# Editing a minibinder against FliJ

The starting design is a 67-residue minibinder with two helices joined by an aspartate-rich loop. Its target is the flagellar protein FliJ from Sphingorhabdus, on which the models find no reliable position for it. All structures and binding effects here are calculated and would need checking by experiment.

Target sequence: MMANAQRWQRILKVRAVQRQMAELQLHRCEKELRNLTDLRDRISAIRAAAQISVGTENGLMLRSVCELSSRLDSAQRALAAPRQNAQDARNRQQQVVVAARQRETAIEKLAANGAAQDAKHAADRQSRAAIFRKTNKSERMS

Starting binder: SLAELERQLRETLAVLYEEERNIADDDDDDDDDDDDDAREAYSILQRLVRALSSFLREIERYRARNA

Here is the predicted structure of the unmutated complex.
Amino acid sequence: MMANAQRWQRILKVRAVQRQMAELQLHRCEKELRNLTDLRDRISAIRAAAQISVGTENGLMLRSVCELSSRLDSAQRALAAPRQNAQDARNRQQQVVVAARQRETAIEKLAANGAAQDAKHAADRQSRAAIFRKTNKSERMS
Amino acid sequence: SLAELERQLRETLAVLYEEERNIADDDDDDDDDDDDDAREAYSILQRLVRALSSFLREIERYRARNA
């Protein structure tokens, strides 16, 4: 009776750990993507500030500001591939998490079916035991 | 406006130094040969820090000449 439910619960525990590990890895992928996105956005802010300075510094440091702007543009372009790769890694890991959740759900269903069967068998045995006790008590009274 | 650019540079450098330190201080510091994307991103970060630091020193020298 309890062996079916216990077996499914052991399998379910393994699947839950696998899902949790996949979710932890997804969190790491999302952190990496956020870090690269934040770096891109900060470069954009500096480029905007550099553009304003070009308009107001009237040649004082114009060459140096333009060189910085060029280097920032180059860095921003170079971030595109690492950021896209981080996005793709996050998307792939998201599918791993979905698959792990589906495997866990399938085992949950099997465990629920086994528990229902165990409960039915236990109820049947308790009904037989109660009938047996009632029969013995009735004989004593007579 | 040069002051605003300097402020943005200093703020960005502070963030980048913290990011660089976090990468260096992680307990996963010896598996460098297999992760080309992480190494590329770290290389970009380092080059950006050097470029921003160099430009900040130019601003400081320019101000010293005009003091």

Each trial edits the binder, working from the running best.

## Trial 1: Phe55 to Arg

Next to the starting design, the Arg55 variant is predicted to bind about equally well. From the second helix, the arginine hydrogen-bonds to the backbone of target Ser64, forms a salt bridge with Glu67 and rests on Leu68. Repulsion from nearby target Arg71 may offset these gains. The edit is dropped.

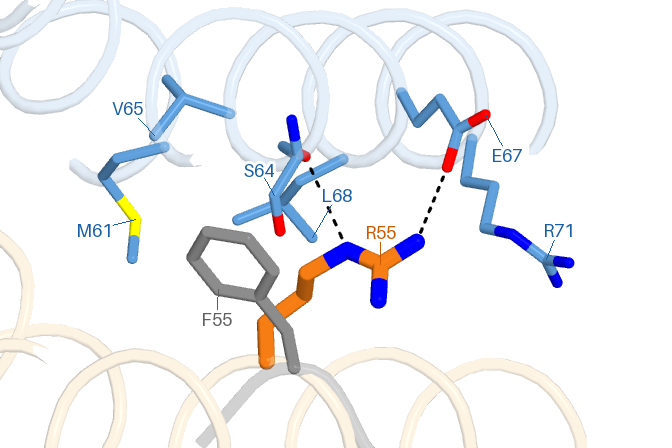
Phe55 to Arg near Ser64, Glu67, Leu68 and Arg71, with the old side chain gray, the new one orange and target residues blue. These views use one predicted model apiece and draw its polar contacts as dashes; the text follows the consensus of the predictions, so the two can differ.

## Trial 2: Leu5 to Val, Leu45 to Ile

Adding Val5 and Ile45, one in each helix, should weaken binding. Both branch close to the backbone, which generally suits helices less than leucine does, but no dependable pose shows the cause.

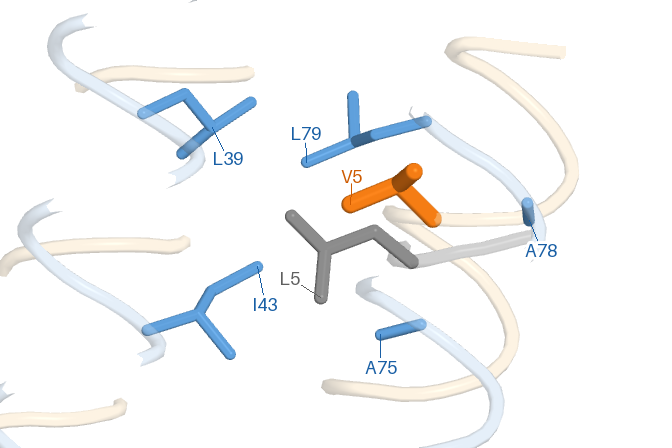
Leu5 to Val by target Leu39, Ile43 and Leu79, with the old binder overlaid on the new pose.

## Trial 3: Ser1 to Asp, Phe55 to Leu

With Asp1 and Leu55, the modelled complex weakens. The N-terminus gains an acid and position 55 loses its ring, while the binder's placement stays uncertain.

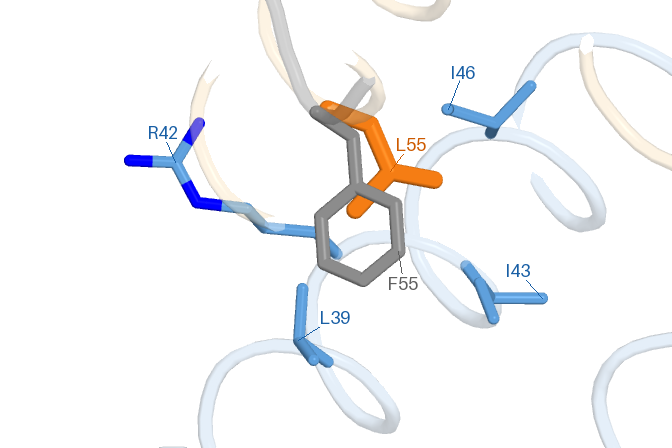
Phe55 to Leu by target Leu39, Arg42 and Ile46, with the old binder overlaid on the new pose.

## Trial 4: Leu9 to Phe, Ala51 to Arg

The Phe9 and Arg51 variant shows a loss in predicted affinity. Each helix gains bulk, but there are no trustworthy contacts to interpret.

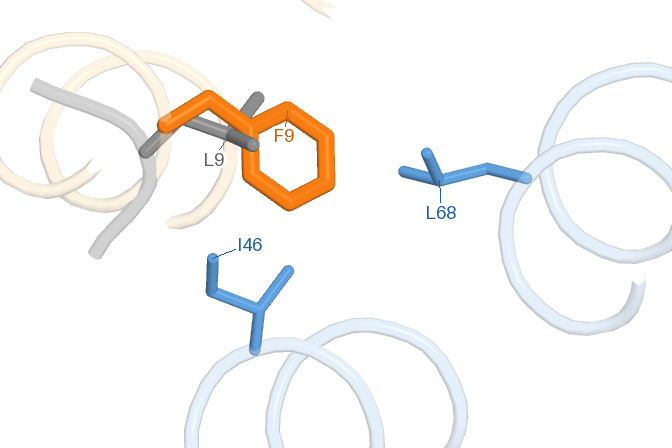
Leu9 to Phe near target Ile46 and Leu68.

## Trial 5: Ser1 to Glu, Tyr62 to Leu

Next to the running best, the Glu1 and Leu62 variant is expected to bind worse. It adds an N-terminal charge and removes a ring late in the second helix, again without a settled pose.

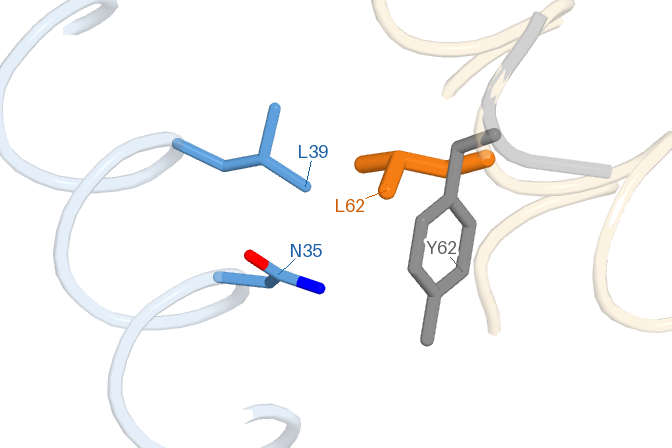
Tyr62 to Leu by target Asn35 and Leu39, with the old binder overlaid on the new pose.

## Trial 6: Leu2 to Ala

Putting Ala2 in the binder should make binding weaker. Losing nonpolar surface at the start of the first helix may matter, though neither version docks convincingly.

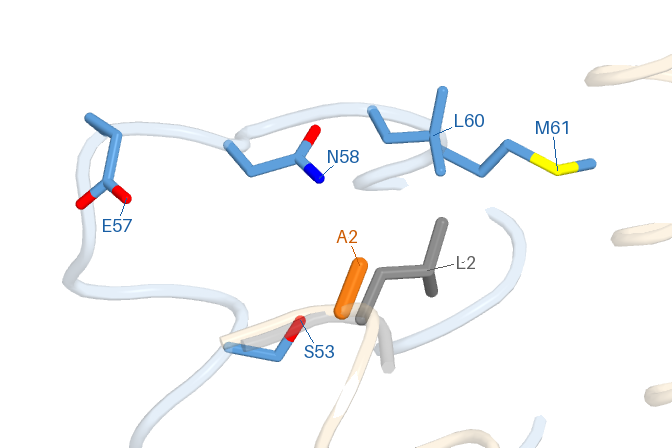
Leu2 to Ala near target Ser53, Glu57 and Met61.

## Trial 7: Leu9 to Asn, Leu52 to Phe

Owing to Asn9 and Phe52, the computed complex weakens. One helical leucine turns polar and another aromatic, and the uncertain pose cannot separate their effects. The starting design remains the running best.

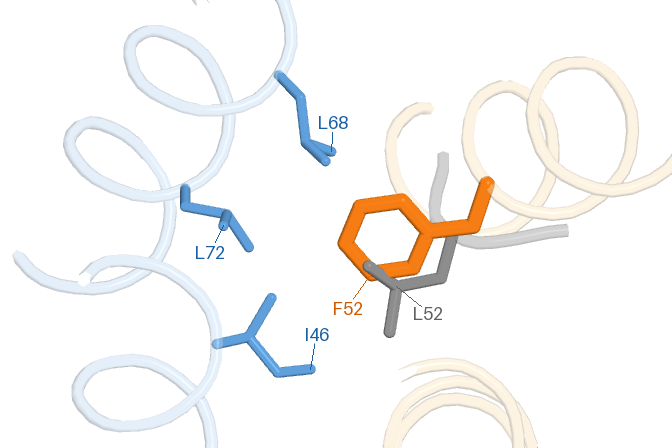
Leu52 to Phe near target Ile46, Leu68 and Leu72.

## Trial 8: Phe55 to His

The His55 variant gains predicted affinity. The binder now has a defined pose, with histidine hydrogen-bonding to target Ser64 and lying against Ser64, Val65 and Leu68.

A compact polar ring seems to suit this mixed patch. Phenylalanine and leucine cannot make that side-chain bond, while arginine brings a full positive charge near target Arg71. His55 is carried forward.

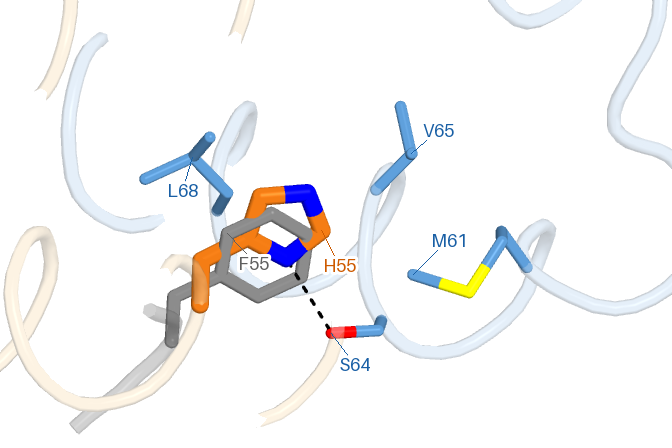
Phe55 to His beside target Ser64, Val65 and Leu68.

## Trial 9: Leu2 to Ile, Gln8 to His

Against the running best, the Ile2 and His8 variant is predicted to bind worse. Leu2 only grazes target Ser53 and Glu57, and Gln8 brushes Ala45, Ile46 and Ala49. Such light contacts do not explain why the pose becomes unreliable. Both edits are dropped.

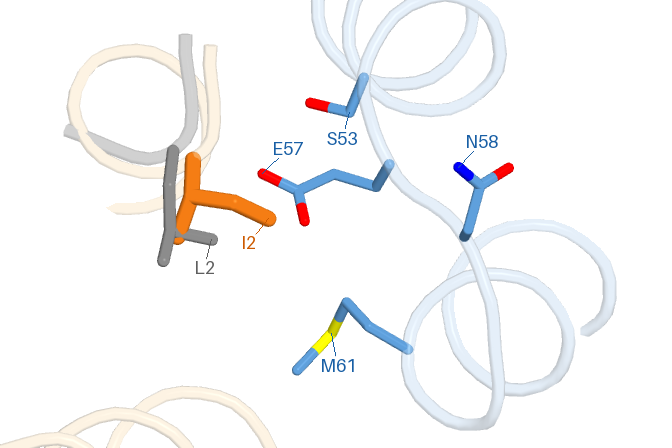
Leu2 to Ile near target Ser53, Glu57 and Met61.

## Trial 10: Leu16 to Thr

Introducing Thr16 should loosen binding. Leu16 makes only glancing contact with target Leu39, yet the pose loses definition without it. The smaller, polar threonine may support the first helix less well, so the leucine stays.

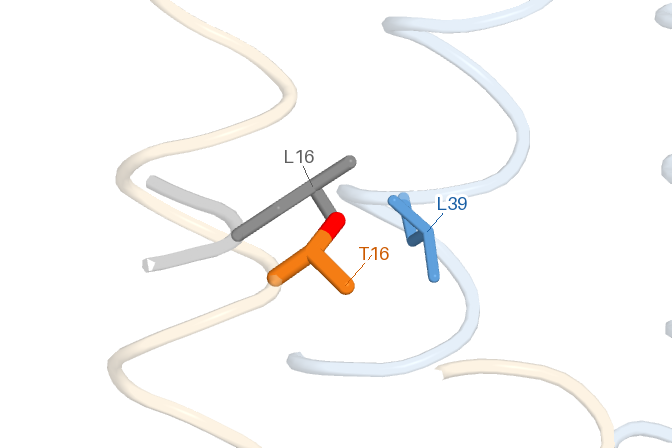
Leu16 to Thr near target Leu39.

## Trial 11: Val15 to Tyr, Asn22 to Glu

With Tyr15 and Glu22, the modelled complex holds about as before. In the first helix, Val15 rests on target Arg42; tyrosine also reaches Leu39 and hydrogen-bonds to the backbone of Asn35. Glu22 forms a salt bridge with target Lys31, where asparagine has no lasting contact, and binder Glu58 meets target Ser64. The extra contacts bring no clear benefit, and the pair is dropped.

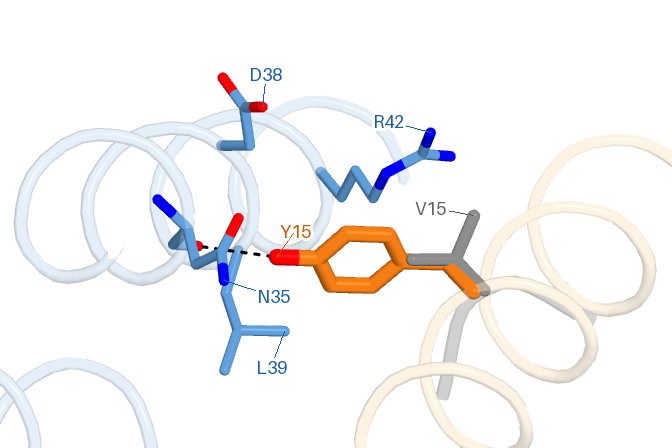
Val15 to Tyr beside target Asn35, Leu39 and Arg42.

## Trial 12: Val15 to Tyr, Asp37 to Asn

The Tyr15 and Asn37 variant shows a large gain in predicted affinity. Tyr15 again lies on target Arg42 and bonds to the Asn35 backbone. At the start of the second helix, Asp37 just skims target Asn85, whereas Asn37 hydrogen-bonds to it and to the backbone of Pro82, also resting on that proline. Binder Glu40 and Glu58 settle against target Pro82 and Ser64, respectively.

An amide can donate a hydrogen bond to a backbone carbonyl, which a charged aspartate cannot. That and trial 11 hint at a role for Asn37, but neither edit is tested alone. Both are kept.

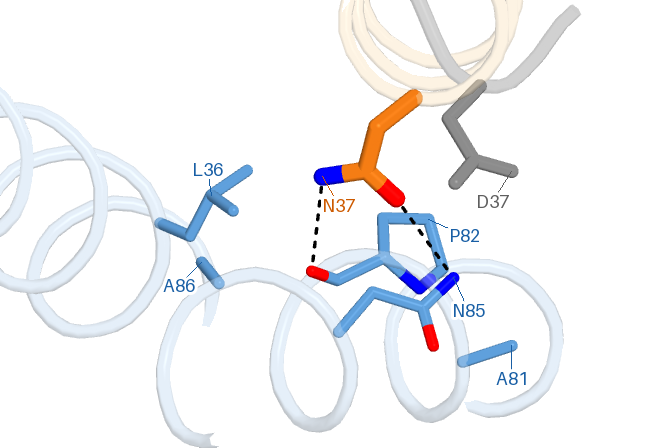
Asp37 to Asn beside target Pro82 and Asn85.

## Trial 13: Gln8 to Arg, Asn37 to Glu

Next to the running best, the Arg8 and Glu37 variant is expected to bind worse. Arg8 leans on target Ala45, which glutamine only brushes, and binder Tyr15 reaches target Leu39. Glu37, however, loses the hydrogen bonds to target Pro82 and Asn85, and binder Glu40 leaves Pro82. This fits a preference for an amide at 37, though Arg8 may contribute. Neither edit is kept.

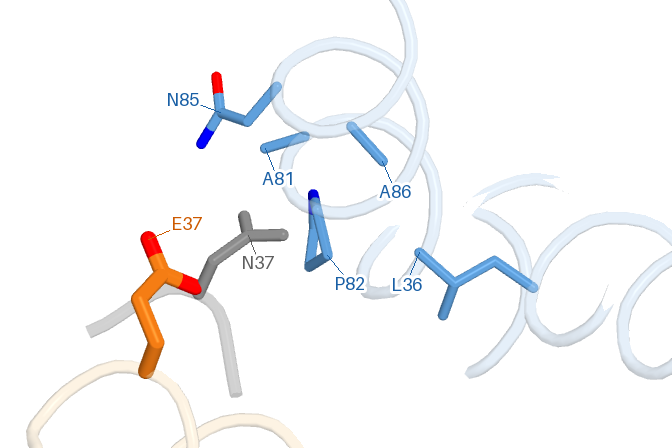
Asn37 to Glu beside target Pro82 and Asn85.

## Trial 14: Glu11 to Leu

Adding Leu11 should make binding weaker. Either residue sits at the fringe of target Arg42, and binder Gln8 and Tyr15 actually gain contact with target Ile46 and Leu39. The contacts leave the loss unexplained, though glutamate may offer a loose attraction to the arginine. Glu11 stays.

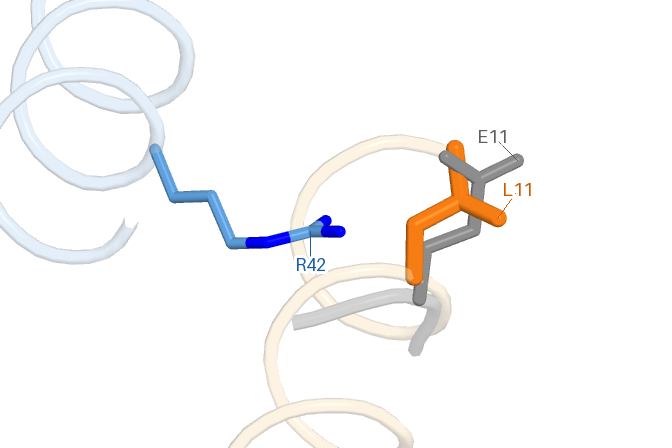
Glu11 to Leu near target Arg42.

## Trial 15: Leu52 to Ala

Owing to Ala52, the computed complex weakens sharply. Leu52 reaches from the second helix to target Ile46, and alanine falls short. Binder Thr12 also loses its hold on target Arg42, while Leu9 meets target Leu68. The edit probably leaves a gap in the hydrophobic center of the interface, and it is dropped.

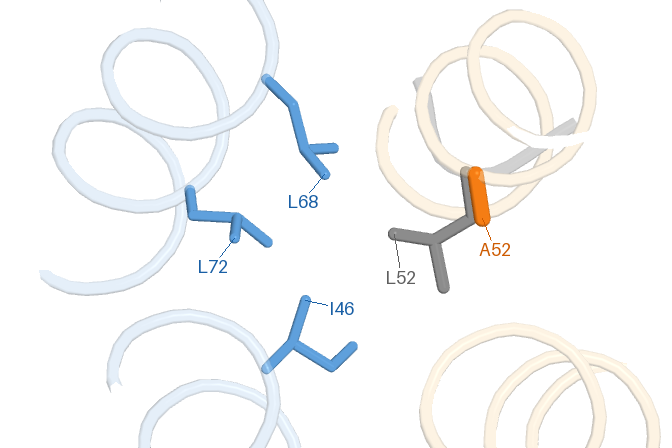
Leu52 to Ala near target Ile46, Leu68 and Leu72.

## Trial 16: Thr12 to Gly, Glu58 to Val

The Gly12 and Val58 variant gains predicted affinity. Thr12 sits against target Arg42 and Ile46, which glycine hardly reaches. Val58 keeps glutamate's contact with target Ser64 and adds Met61, a natural partner for a nonpolar side chain. Glycine might let the helices approach more closely, but the two effects cannot be separated. Both edits are carried forward.

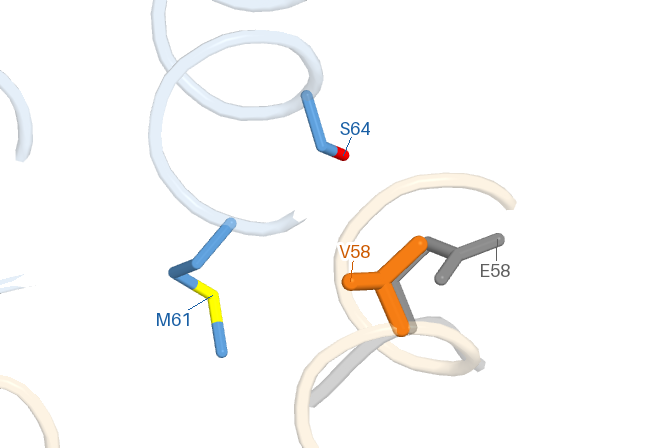
Glu58 to Val beside target Met61 and Ser64.

## Trial 17: Leu2 to Ile, Asp33 to Pro

Compared with the running best, the Ile2 and Pro33 variant is predicted to bind about equally well. Ile2 trades leucine's packing on target Met61 for faint contact with Ser53 and Thr56. Loop position 33 stays clear of the target with either residue. The pair is dropped.

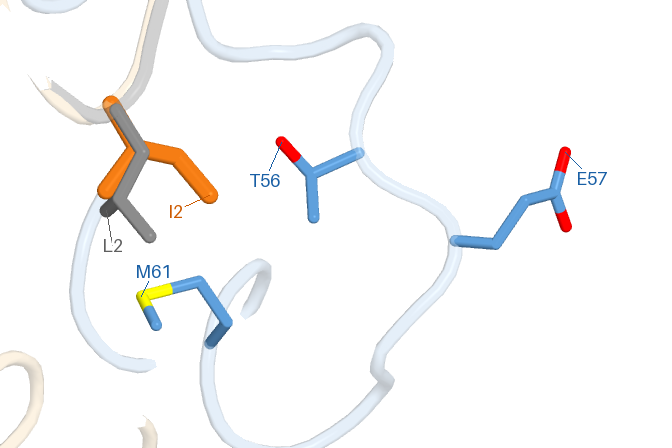
Leu2 to Ile near target Thr56, Glu57 and Met61.

## Trial 18: Asp29 to Asn, Asp33 to Pro

Adding Asn29 and Pro33 should leave binding much the same. Neither loop position has lasting contact with the target before or after, which probably explains why removing their charges matters little. These edits are not kept.

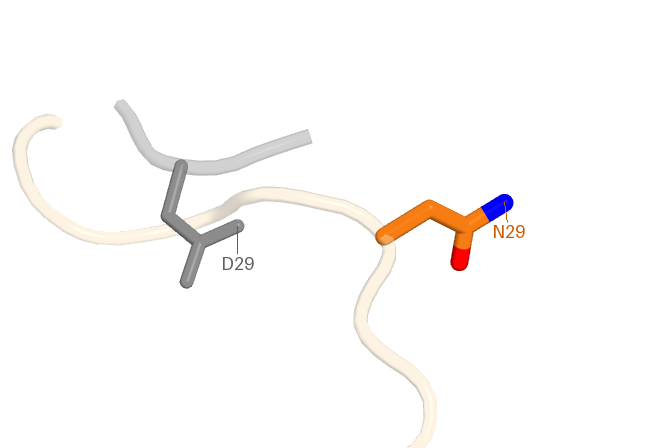
Asp29 to Asn, with the old binder overlaid on the new pose and no target residue close enough to draw.

## The final design

The best design comes from trial 16 and carries Gly12, Tyr15, Asn37, His55 and Val58. It is predicted to bind far better than the start, with a confidently modelled interface.

Final binder: SLAELERQLREGLAYLYEEERNIADDDDDDDDDDDDNAREAYSILQRLVRALSSHLRVIERYRARNA

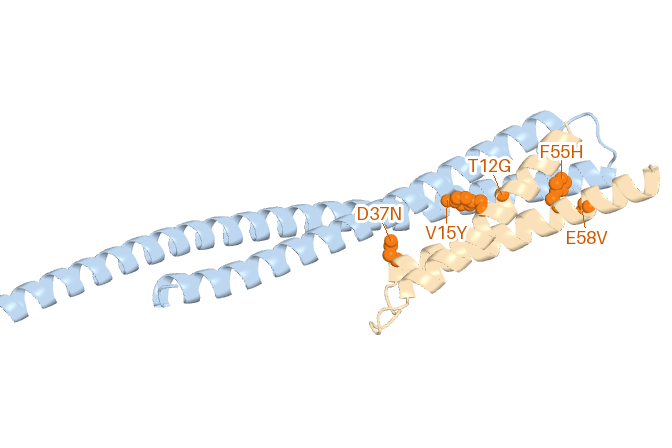
The final complex, with the target pale blue, the binder pale orange and side chains that differ from the start as orange spheres.

## What this target wants

The predictions favor a largely nonpolar second helix with polar anchors. Binder Leu52 on target Ile46 has the clearest support among the hydrophobic contacts. Beside it, binder Leu48 covers target Leu39, Ile43 and Ala75, and binder Ile44 covers Ala75, Ala78 and Leu79. Binder Leu2, Val58, Ile59 and Tyr62 gather around target Met61.

For the anchors, the models favor histidine at 55, bonded to target Ser64, and, less certainly, a neutral amide at 37, bonded to target Pro82 and Asn85. On the first helix, Tyr15 lies across target Leu39 and Arg42, and Leu5 meets target Ala49 and Ala50.

The predictions argue against shrinking binder Leu52, replacing Leu16 with threonine or Glu11 with leucine, and probably against an acid at 37. The loop edits tried and the added salt bridges bring no clear predicted gain.